# An antibody Fv against a GreA/GreB N-terminal domain

The target comes from the Microgenomates group and is a protein, or possibly one domain of a protein, containing the N-terminal domain of the transcription elongation factor GreA/GreB.

Target sequence: MNKNVKQEKLKLWKKQQAELEEQLSLAMVKKGEAAQEGDLRENAKYQDAAEQADLLSARLNNIQKMIKELEQNG

The binder is an antibody Fv, starting from these chains: VH: QVQLVQSGAEVKKPGASVKVSCKASGYTFTDDHFNWVRQAPGQGLEWMGNIDFENGKTNYNEKFKNRVTMTRDTSTSTVYMELSSLRSEDTAVYYCARMGYGGFDYWGQGTLVTVSS VL: DIVMTQSPDSLAVSLGERATINCKSSQSLYIDILNKNYLTWYQQKPGQPPKLLIYWDDILESGVPDRFSGSGSGTDFTLTISSLQAEDVAVYYCQNEYRYPLTFGGGTKVEIK

Predicted starting complex, target first:
């Protein structure tokens, strides 16, 4: 992979990483708010937020590893 | 180069169980989500569920939750999908796929499971 | 569950012409902070696993030719092949990646006319 292509990929991936971090933060706030309420609708909101946090965590973890590998392997 | 290598084809009778393996190679895995997707002959793709390799937590499609078990072995970088109480309509190719930062970016070669009387 | 509905079921297009595949979700897949949708497109050729083409509605996976593009709005999505090539004969699937279960559309078979 030539250096220009590598640097453009890193820039894109770091931007996507930051966007995923922000999305995960929002999902975690929604999860915490839902957990404080004790009715059936609030339980459904908790499950939805928890599922979103799970998906976002998986994606974030993957892009972090891809960035690290690209930086090290050049 | 990441590769997902699945176990070989299986022929089963109705009522039996099948356990398909998916081994990751090409780097050390500790925390990816691995999905299982099946495809009956001539049909579309059906998501069955996934497993978080780090902690073993599963998310199952409700359609399968009473018959499917997904597990992992951290020492061999392998995930497993076991489907019980097999029926003829479970005849399909079963794929494992890694959840990327967007989409499923790596897929195993597929494992044909044939359920016949 | 989010139901993904593709149309048409099959499509015949002359070489070099535009192919358009539609996908509709029963619920919004929209991500407000990214201004994008959690919608993914795959290509599958006979005897092969699916291949990732497009993620987050319109981002092309590395190595995918730029004749492929995606667009959409919340529940209505389009995969476009601007100039069909022989190697593009395949079945195309959309997928909801917004929430579990991560459901697929029924597929669209693209053939050369």
């Amino acid at each position: 992979m030539n250096k220009n292509v590598k640097q453009e990929k890193l820039k894109l991936w770091k931007k996507q990483q930051a966007e995923l971090e922000e999305q995960l933060s929002l999902a975690m706030v929604k999860k915490g708010e839902a957990a404080q309420e004790g009715d059936l609708r609030e339980n459904a909101k908790y499950q939805d937020a928890a599922e979103q946090a799970d998906l976002l965590s998986a994606r974030l973890n993957n892009i972090q590893k891809m960035i690290k590998e690209l930086e090290q392997n050049g | 180069q990441v590769q997902l290598v699945q176990s070989g084809a299986e022929v089963k009778k109705p009522g039996a169980s099948v356990k398909v393996s998916c081994k990751a190679s090409g780097y050390t895995f500790t925390d990816d989500h691995f999905n299982w997707v099946r495809q009956a002959p001539g049909q579309g793709l059906e998501w069955m569920g996934n497993i978080d390799f780090e902690n073993g937590k599963t998310n199952y499609n409700e359609k399968f939750k009473n018959r499917v078990t997904m597990t992992r072995d951290t020492s061999t970088s392998t995930v497993y999908m076991e489907l019980s109480s097999l029926r003829s309509e479970d005849t399909a190719v079963y794929y494992c796929a890694r959840m990327g930062y967007g989409g499923f970016d790596y897929w195993g070669q597929g494992t044909l499971v044939t359920v016949s009387s | 569950d989010i139901v993904m509905t593709q149309s048409p079921d099959s499509l015949a297009v002359s070489l070099g012409e535009r192919a358009t595949i539609n996908c509709k979700s029963s619920q919004s897949l929209y991500i407000d902070i990214l201004n994008k949708n959690y919608l993914t497109w795959y290509q599958q050729k006979p005897g092969q696993p699916p291949k990732l083409l497009i993620y987050w509605d319109d981002i092309l996976e590395s190595g995918v030719p730029d004749r492929f593009s995606g667009s959409g709005s919340g529940t209505d999505f389009t995969l476009t092949i601007s100039s069909l090539q022989a190697e593009d004969v395949a079945v195309y699937y959309c997928q909801n990646e917004y929430r579990y279960p991560l459901t697929f559309g029924g597929g669209t078979k693209v053939e050369i006319k």

The site spans two helical stretches, K9 to Q23 and D48 to E69. It mixes hydrophobic residues such as W13, L20, L55 and I63 with charged ones such as D48, D54, R59 and K65. Binder residues carry the prefix H: (heavy chain) or L: (light chain), and target residues have none. Numbering is sequential along each chain and follows no antibody scheme.

All structures and binding effects here, however plausible, are computed predictions and not measurements. Each design is built on and compared with the reference, the best design up to that point.

## The charged edges and heavy CDR3

The first design is H:D31→E/L:R99→E. H:D31 rests against N61, hydrogen bonds to it and forms a salt bridge with K65, while L:R99 pairs with D48. Incorporating the two substitutions is predicted to reduce affinity sharply, so the starting design remains the reference. No reliable binding geometry emerges. Reversing the charge opposite D48 plausibly turns attraction into repulsion, although the longer acid at H:31 may also contribute.

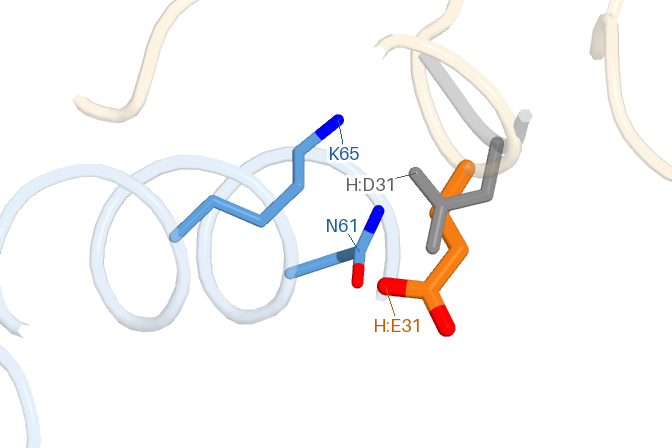
H:D31→E is overlaid on the reference pose near N61 and K65, with the old side chain gray, the new one orange and target residues blue. In every panel, a dashed line is a polar contact in that particular model; the text counts only contacts that most of the models share.

Next comes H:G100→E/L:D32→S. The glycine only grazes R59 and N62, and L:D32 has no consistent target contact. The double substitution severely compromises predicted affinity and is dropped. The Fv cannot be placed with confidence. A glycine this close to a helix may leave little room for a side chain, but the pair does not isolate that effect.

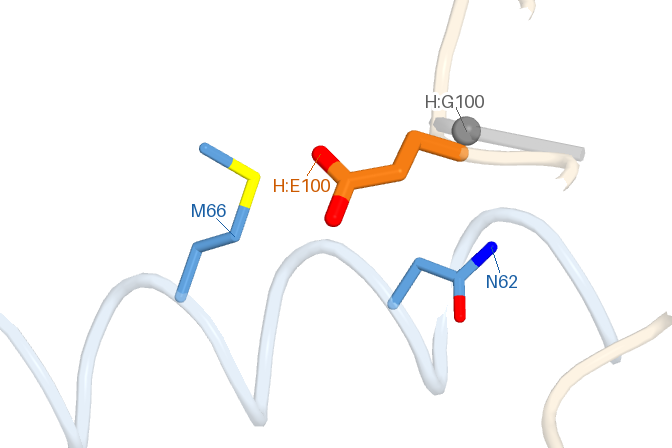
H:G100→E is shown with N62 and M66.

H:Y101→P replaces a tyrosine that lies against W13, R59, I63 and M66, hydrogen bonds to W13 and reaches N62 through its backbone. In the model, this renders the binder about as sticky as before, and the reference keeps its tyrosine. Proline retains only the packing against I63 and M66. Compact nonpolar contact may therefore be enough here, with proline's rigidity perhaps offsetting the lost bonds.

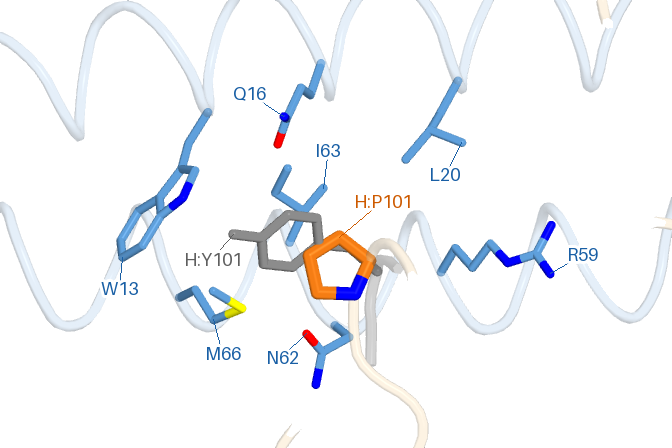
H:Y101→P is shown among W13, R59, N62, I63 and M66.

## The light chain along Q16 to Q23

L:I31→W enlarges a CDR1 residue that sits against Q23. The short version for this substitution: likely worse binding, so isoleucine stays. The variant has no dependable pose, which leaves the cause uncertain, but an indole may be too bulky for the space beside the helix.

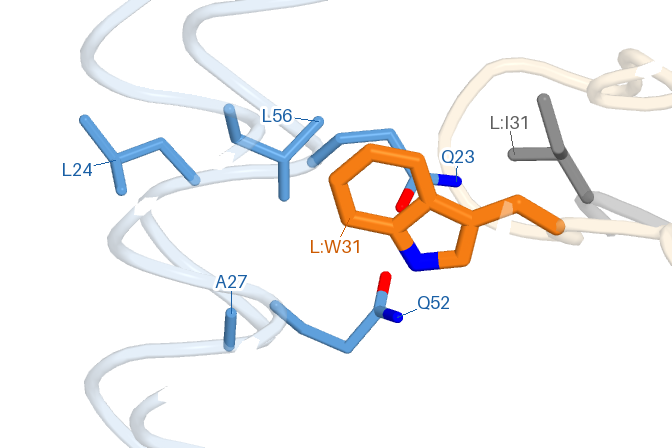
L:I31→W is overlaid on the reference pose near Q23, L24, A27, Q52 and L56.

H:Y101→D/L:Y55→N changes the heavy CDR3 tyrosine beside W13 and I63, along with a framework tyrosine that hydrogen bonds to Q16. For this pair, the model expects binding to fall, and neither is kept. The arrangement of the complex becomes uncertain. Since proline is tolerated at H:101, losing the aromatic ring is probably not the whole explanation. A charge against nonpolar surface, or an asparagine too short to reach Q16, could be responsible.

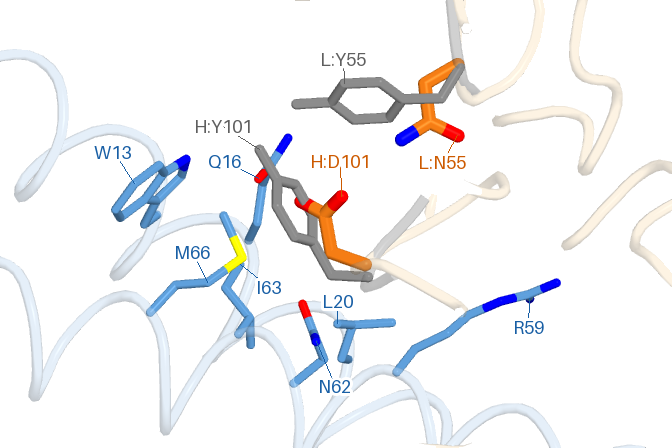
H:Y101→D and L:Y55→N are shown with W13, Q16, L20, I63 and M66.

## Heavy CDR1 and the surface around D54

In H:Y27→R/H:H33→G, the tyrosine brushes K65 and E69, while the histidine hydrogen bonds to D54 and lies against D54 and A58. Per the model, the pair probably lowers affinity a great deal, and the reference stands. No trustworthy pose is found. Glycine removes a partner for D54 and may leave a gap over A58, though the arginine near K65 could also be unfavorable.

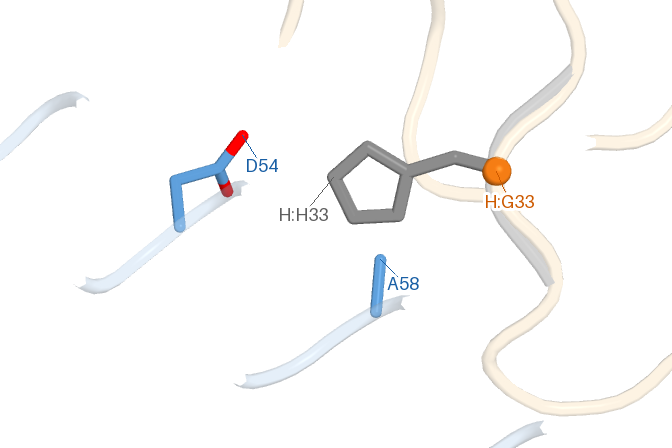
H:H33→G is overlaid on the reference pose beside D54 and A58.

H:H33→R/L:Y38→F changes the same histidine facing D54, together with a light-chain tyrosine resting on R59. Incorporating these is predicted to boost affinity, and this design becomes the reference.

H:R33 forms a salt bridge with D54, and L:F38 contacts L56 as well as R59. Nearby, H:K57 also pairs with D54, whose hydrogen bond to H:N59 and unfavorable closeness to H:D52 both disappear. The backbones of H:M99 and H:G100 gain hydrogen bonds to N62. Positive charge around an acid and a less polar ring beside a leucine both make chemical sense, so neither substitution can take sole credit.

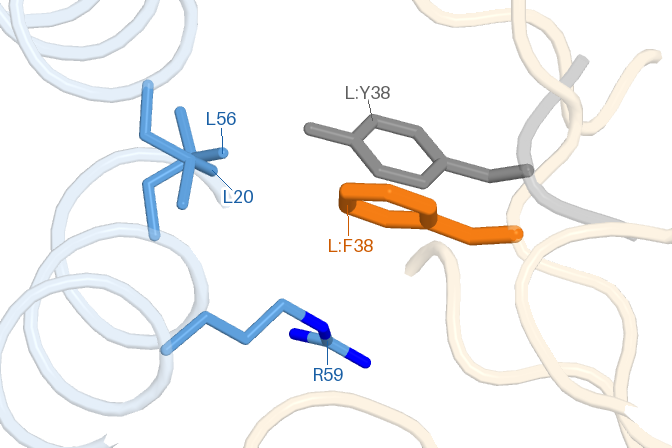
L:Y38→F is shown with L20, L56 and R59.

H:R33→M/L:Y98→L replaces the arginine paired with D54 and a tyrosine that contacts Q52 and hydrogen bonds to it through the backbone. This combination heavily compromises predicted affinity and is discarded. Its binding mode is unresolved. Methionine is long, like arginine, but cannot form the salt bridge, and leucine may cover Q52 less well.

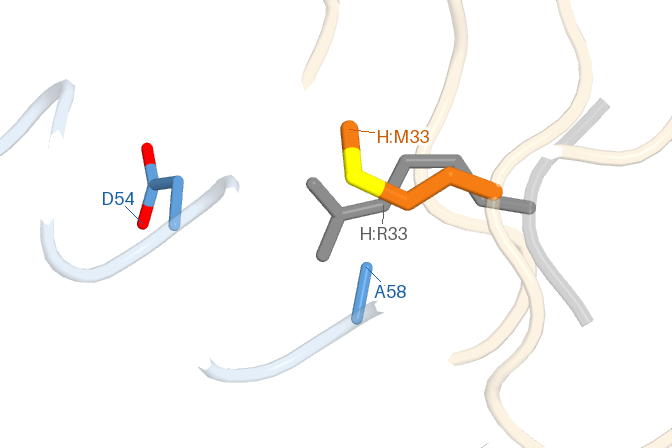
H:R33→M is shown with D54 and A58.

## The CDR3 loops over L55 and R59

In H:G100→Q/L:E97→D, the glycine's backbone bonds to N62, and the glutamate holds R59 by a salt bridge and a backbone hydrogen bond. The pair renders the modelled binder far less sticky, leaving the reference unchanged. No convincing complex is obtained. Aspartate keeps the charge but may fall short of R59. As with the earlier glutamate, a side chain at H:100 may also crowd the helix.

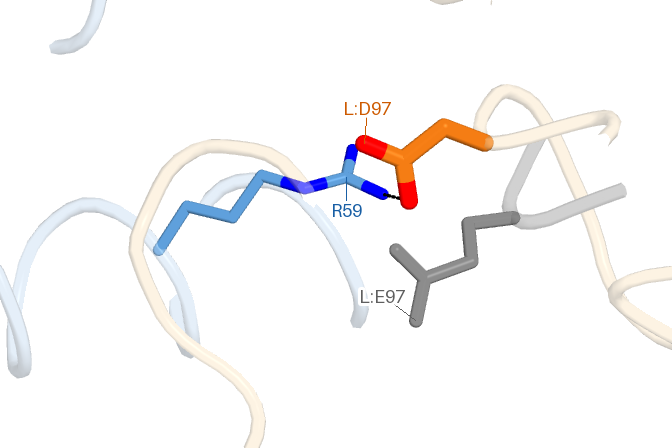
L:E97→D is shown with R59.

L:Y98→L/L:Y100→D replaces the tyrosine at Q52 and another that covers E51 and L55 and hydrogen bonds to D54. The short version: likely much worse binding, and both tyrosines stay. The pose is again uncertain. An aspartate near E51 and D54 would be expected to repel them and leave L55 exposed. However, L:Y98→L appears in both this and the H:R33→M design, so it may share the blame.

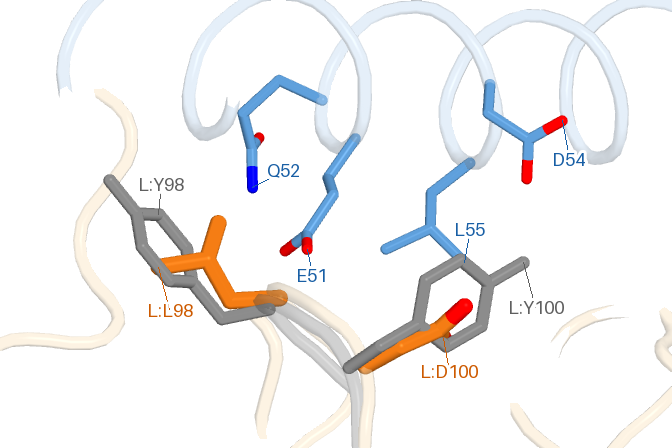
L:Y100→D and L:Y98→L are overlaid on the reference pose near E51, Q52, D54 and L55.

H:M99→L/L:L102→F alters two residues that both contact L55, with the methionine also bonding to N62 through its backbone. For this pair, the model expects binding to rise, and it becomes the reference.

L:F102 stays against L55, whereas H:L99 only skims R59 and N62. H:D32 gains a hydrogen bond to N62 as H:G100 loses its own, and H:Y101, which lies against Q16 in the previous reference, returns to W13. The larger ring may cover L55 better while the heavy loop resettles, but the contacts do not single out a cause.

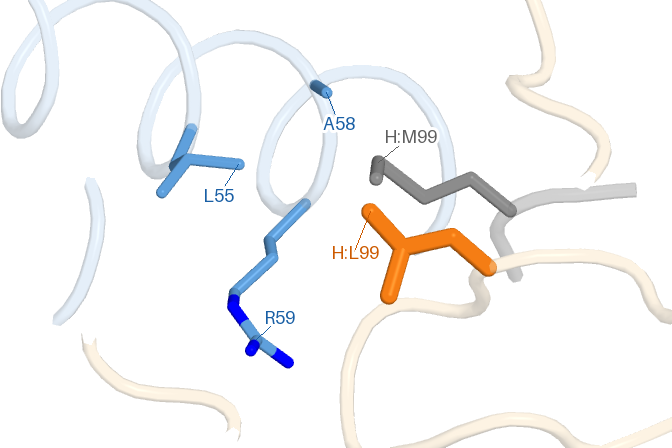
H:M99→L is shown with L55, A58 and R59.

## Around K65, W13 and L56

H:Y27→L/H:D31→N replaces a tyrosine now resting on E69 and the aspartate that bonds to N61 and K65. Per the model, this probably lowers affinity, so it is not carried forward. H:L27 makes no lasting contact, and H:N31 merely leans on N61. H:D32 loses its bond to N62, and H:Y101 swaps W13 for Q16. New backbone bonds from H:T30 to N61 and H:L99 to N62 apparently do not compensate. Losing a salt bridge to K65 is a plausible cost, as is uncovering E69.

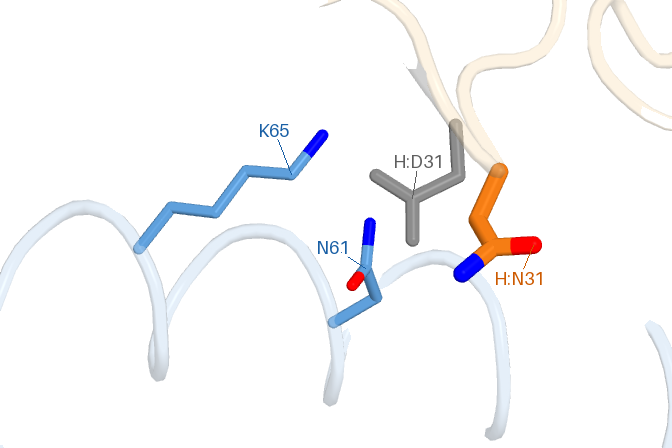
H:D31→N is shown with N61 and K65.

H:Y101→E replaces a ring that now hydrogen bonds to W13 and contacts W13, R59 and I63, with backbone bonds to R59 and N62. Incorporating it is predicted to reduce affinity, and tyrosine is retained. Glutamate keeps the backbone bond to R59 and lies against I63 and M66, but loses W13 and N62. Proline also gives those up without a clear penalty, so the likelier problem is a carboxylate against nonpolar residues.

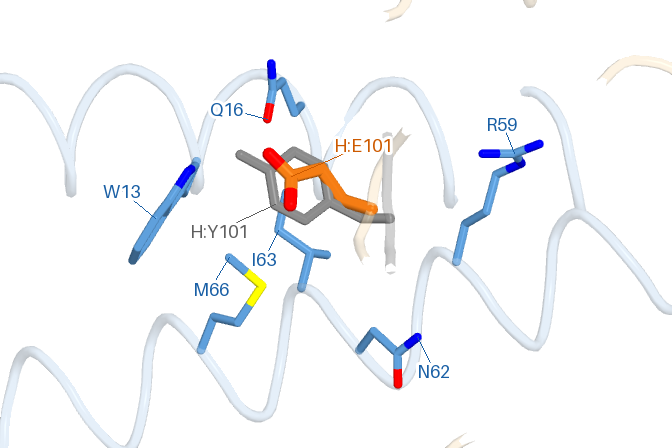
H:Y101→E is shown among W13, R59, N62, I63 and M66.

L:F38→V/L:Y98→W shrinks the ring over L56 and R59 and enlarges the one at Q52. The pair greatly compromises predicted affinity and is set aside. L:V38 hardly reaches R59, while L:W98 spreads over Q52, L55 and L56 but lacks the backbone bond to Q52. H:Y101 moves from W13 to Q16 and L20, L:I31 leaves Q23, and L:D32 pairs with K30. The redistributed bulk seems to shift the Fv, at a cost that the new contacts do not repay.

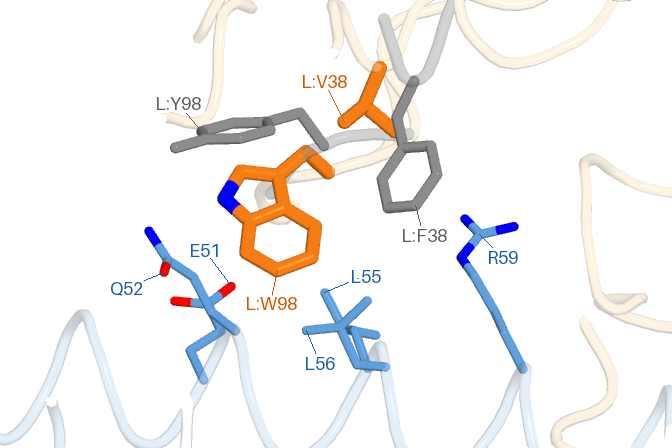
L:Y98→W and L:F38→V are shown with Q52, L55, L56 and R59.

H:Y101→H puts a smaller ring in place of the tyrosine against W13, R59 and I63. In the model, this renders the binder stickier, and it becomes the reference. Histidine preserves that packing and both backbone bonds, and trades the hydrogen bond to W13 for a side-chain bond to N62. A compact, usually neutral ring appears to suit this mixed polar and nonpolar patch.

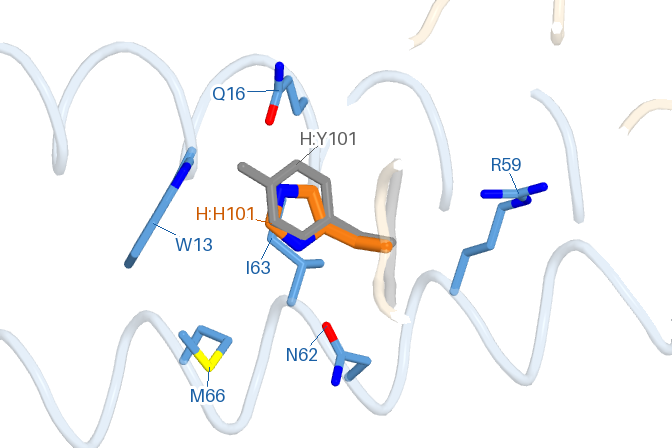
H:Y101→H is shown among W13, R59, N62 and I63.

## The whole interface

The best design carries H:H33→R/H:M99→L/H:Y101→H/L:Y38→F/L:L102→F. Its interface is modelled with confidence, and it is predicted to bind far better than the starting design.

Its sequence is: VH: QVQLVQSGAEVKKPGASVKVSCKASGYTFTDDRFNWVRQAPGQGLEWMGNIDFENGKTNYNEKFKNRVTMTRDTSTSTVYMELSSLRSEDTAVYYCARLGHGGFDYWGQGTLVTVSS VL: DIVMTQSPDSLAVSLGERATINCKSSQSLYIDILNKNFLTWYQQKPGQPPKLLIYWDDILESGVPDRFSGSGSGTDFTLTISSLQAEDVAVYYCQNEYRYPFTFGGGTKVEIK

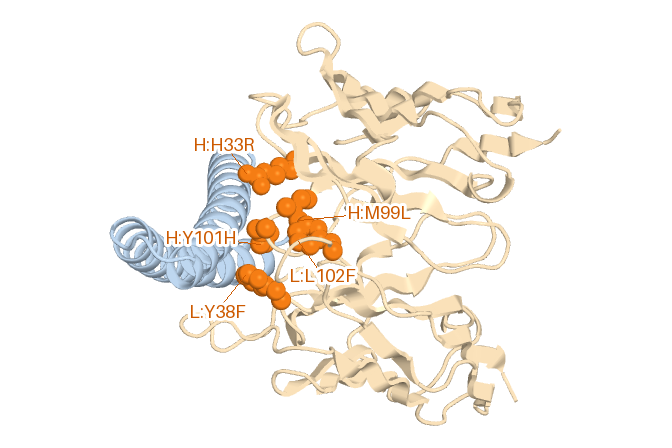
The final complex is shown with the target pale blue, the binder pale orange and the substituted side chains as orange spheres.

The predictions favor matching charges along the D48 to K65 stretch: arginines at L:99 and H:33 for D48 and D54, glutamate at L:97 for R59, and aspartates at H:31 and H:32 for K65. Among these, they favor aromatic cover, with phenylalanines at L:38 and L:102 over L56 and L55, and tyrosines at L:98 and L:100 over Q52 and E51. Histidine does best among the residues tried at H:101, where it spans W13, I63 and N62. On the other helix, the favored design keeps aliphatic L:I31, L:I33 and L:L34 along E19 to Q23, with L:Y55 and L:W56 at Q16.

The clearest things to avoid, by these predictions, are glutamate at H:101 and tryptophan at L:31, each tested alone. Paired substitutions also caution against acids facing D48 or D54, side chains at H:100, a small residue at L:38, and shortening or neutralizing the salt-bridge partners.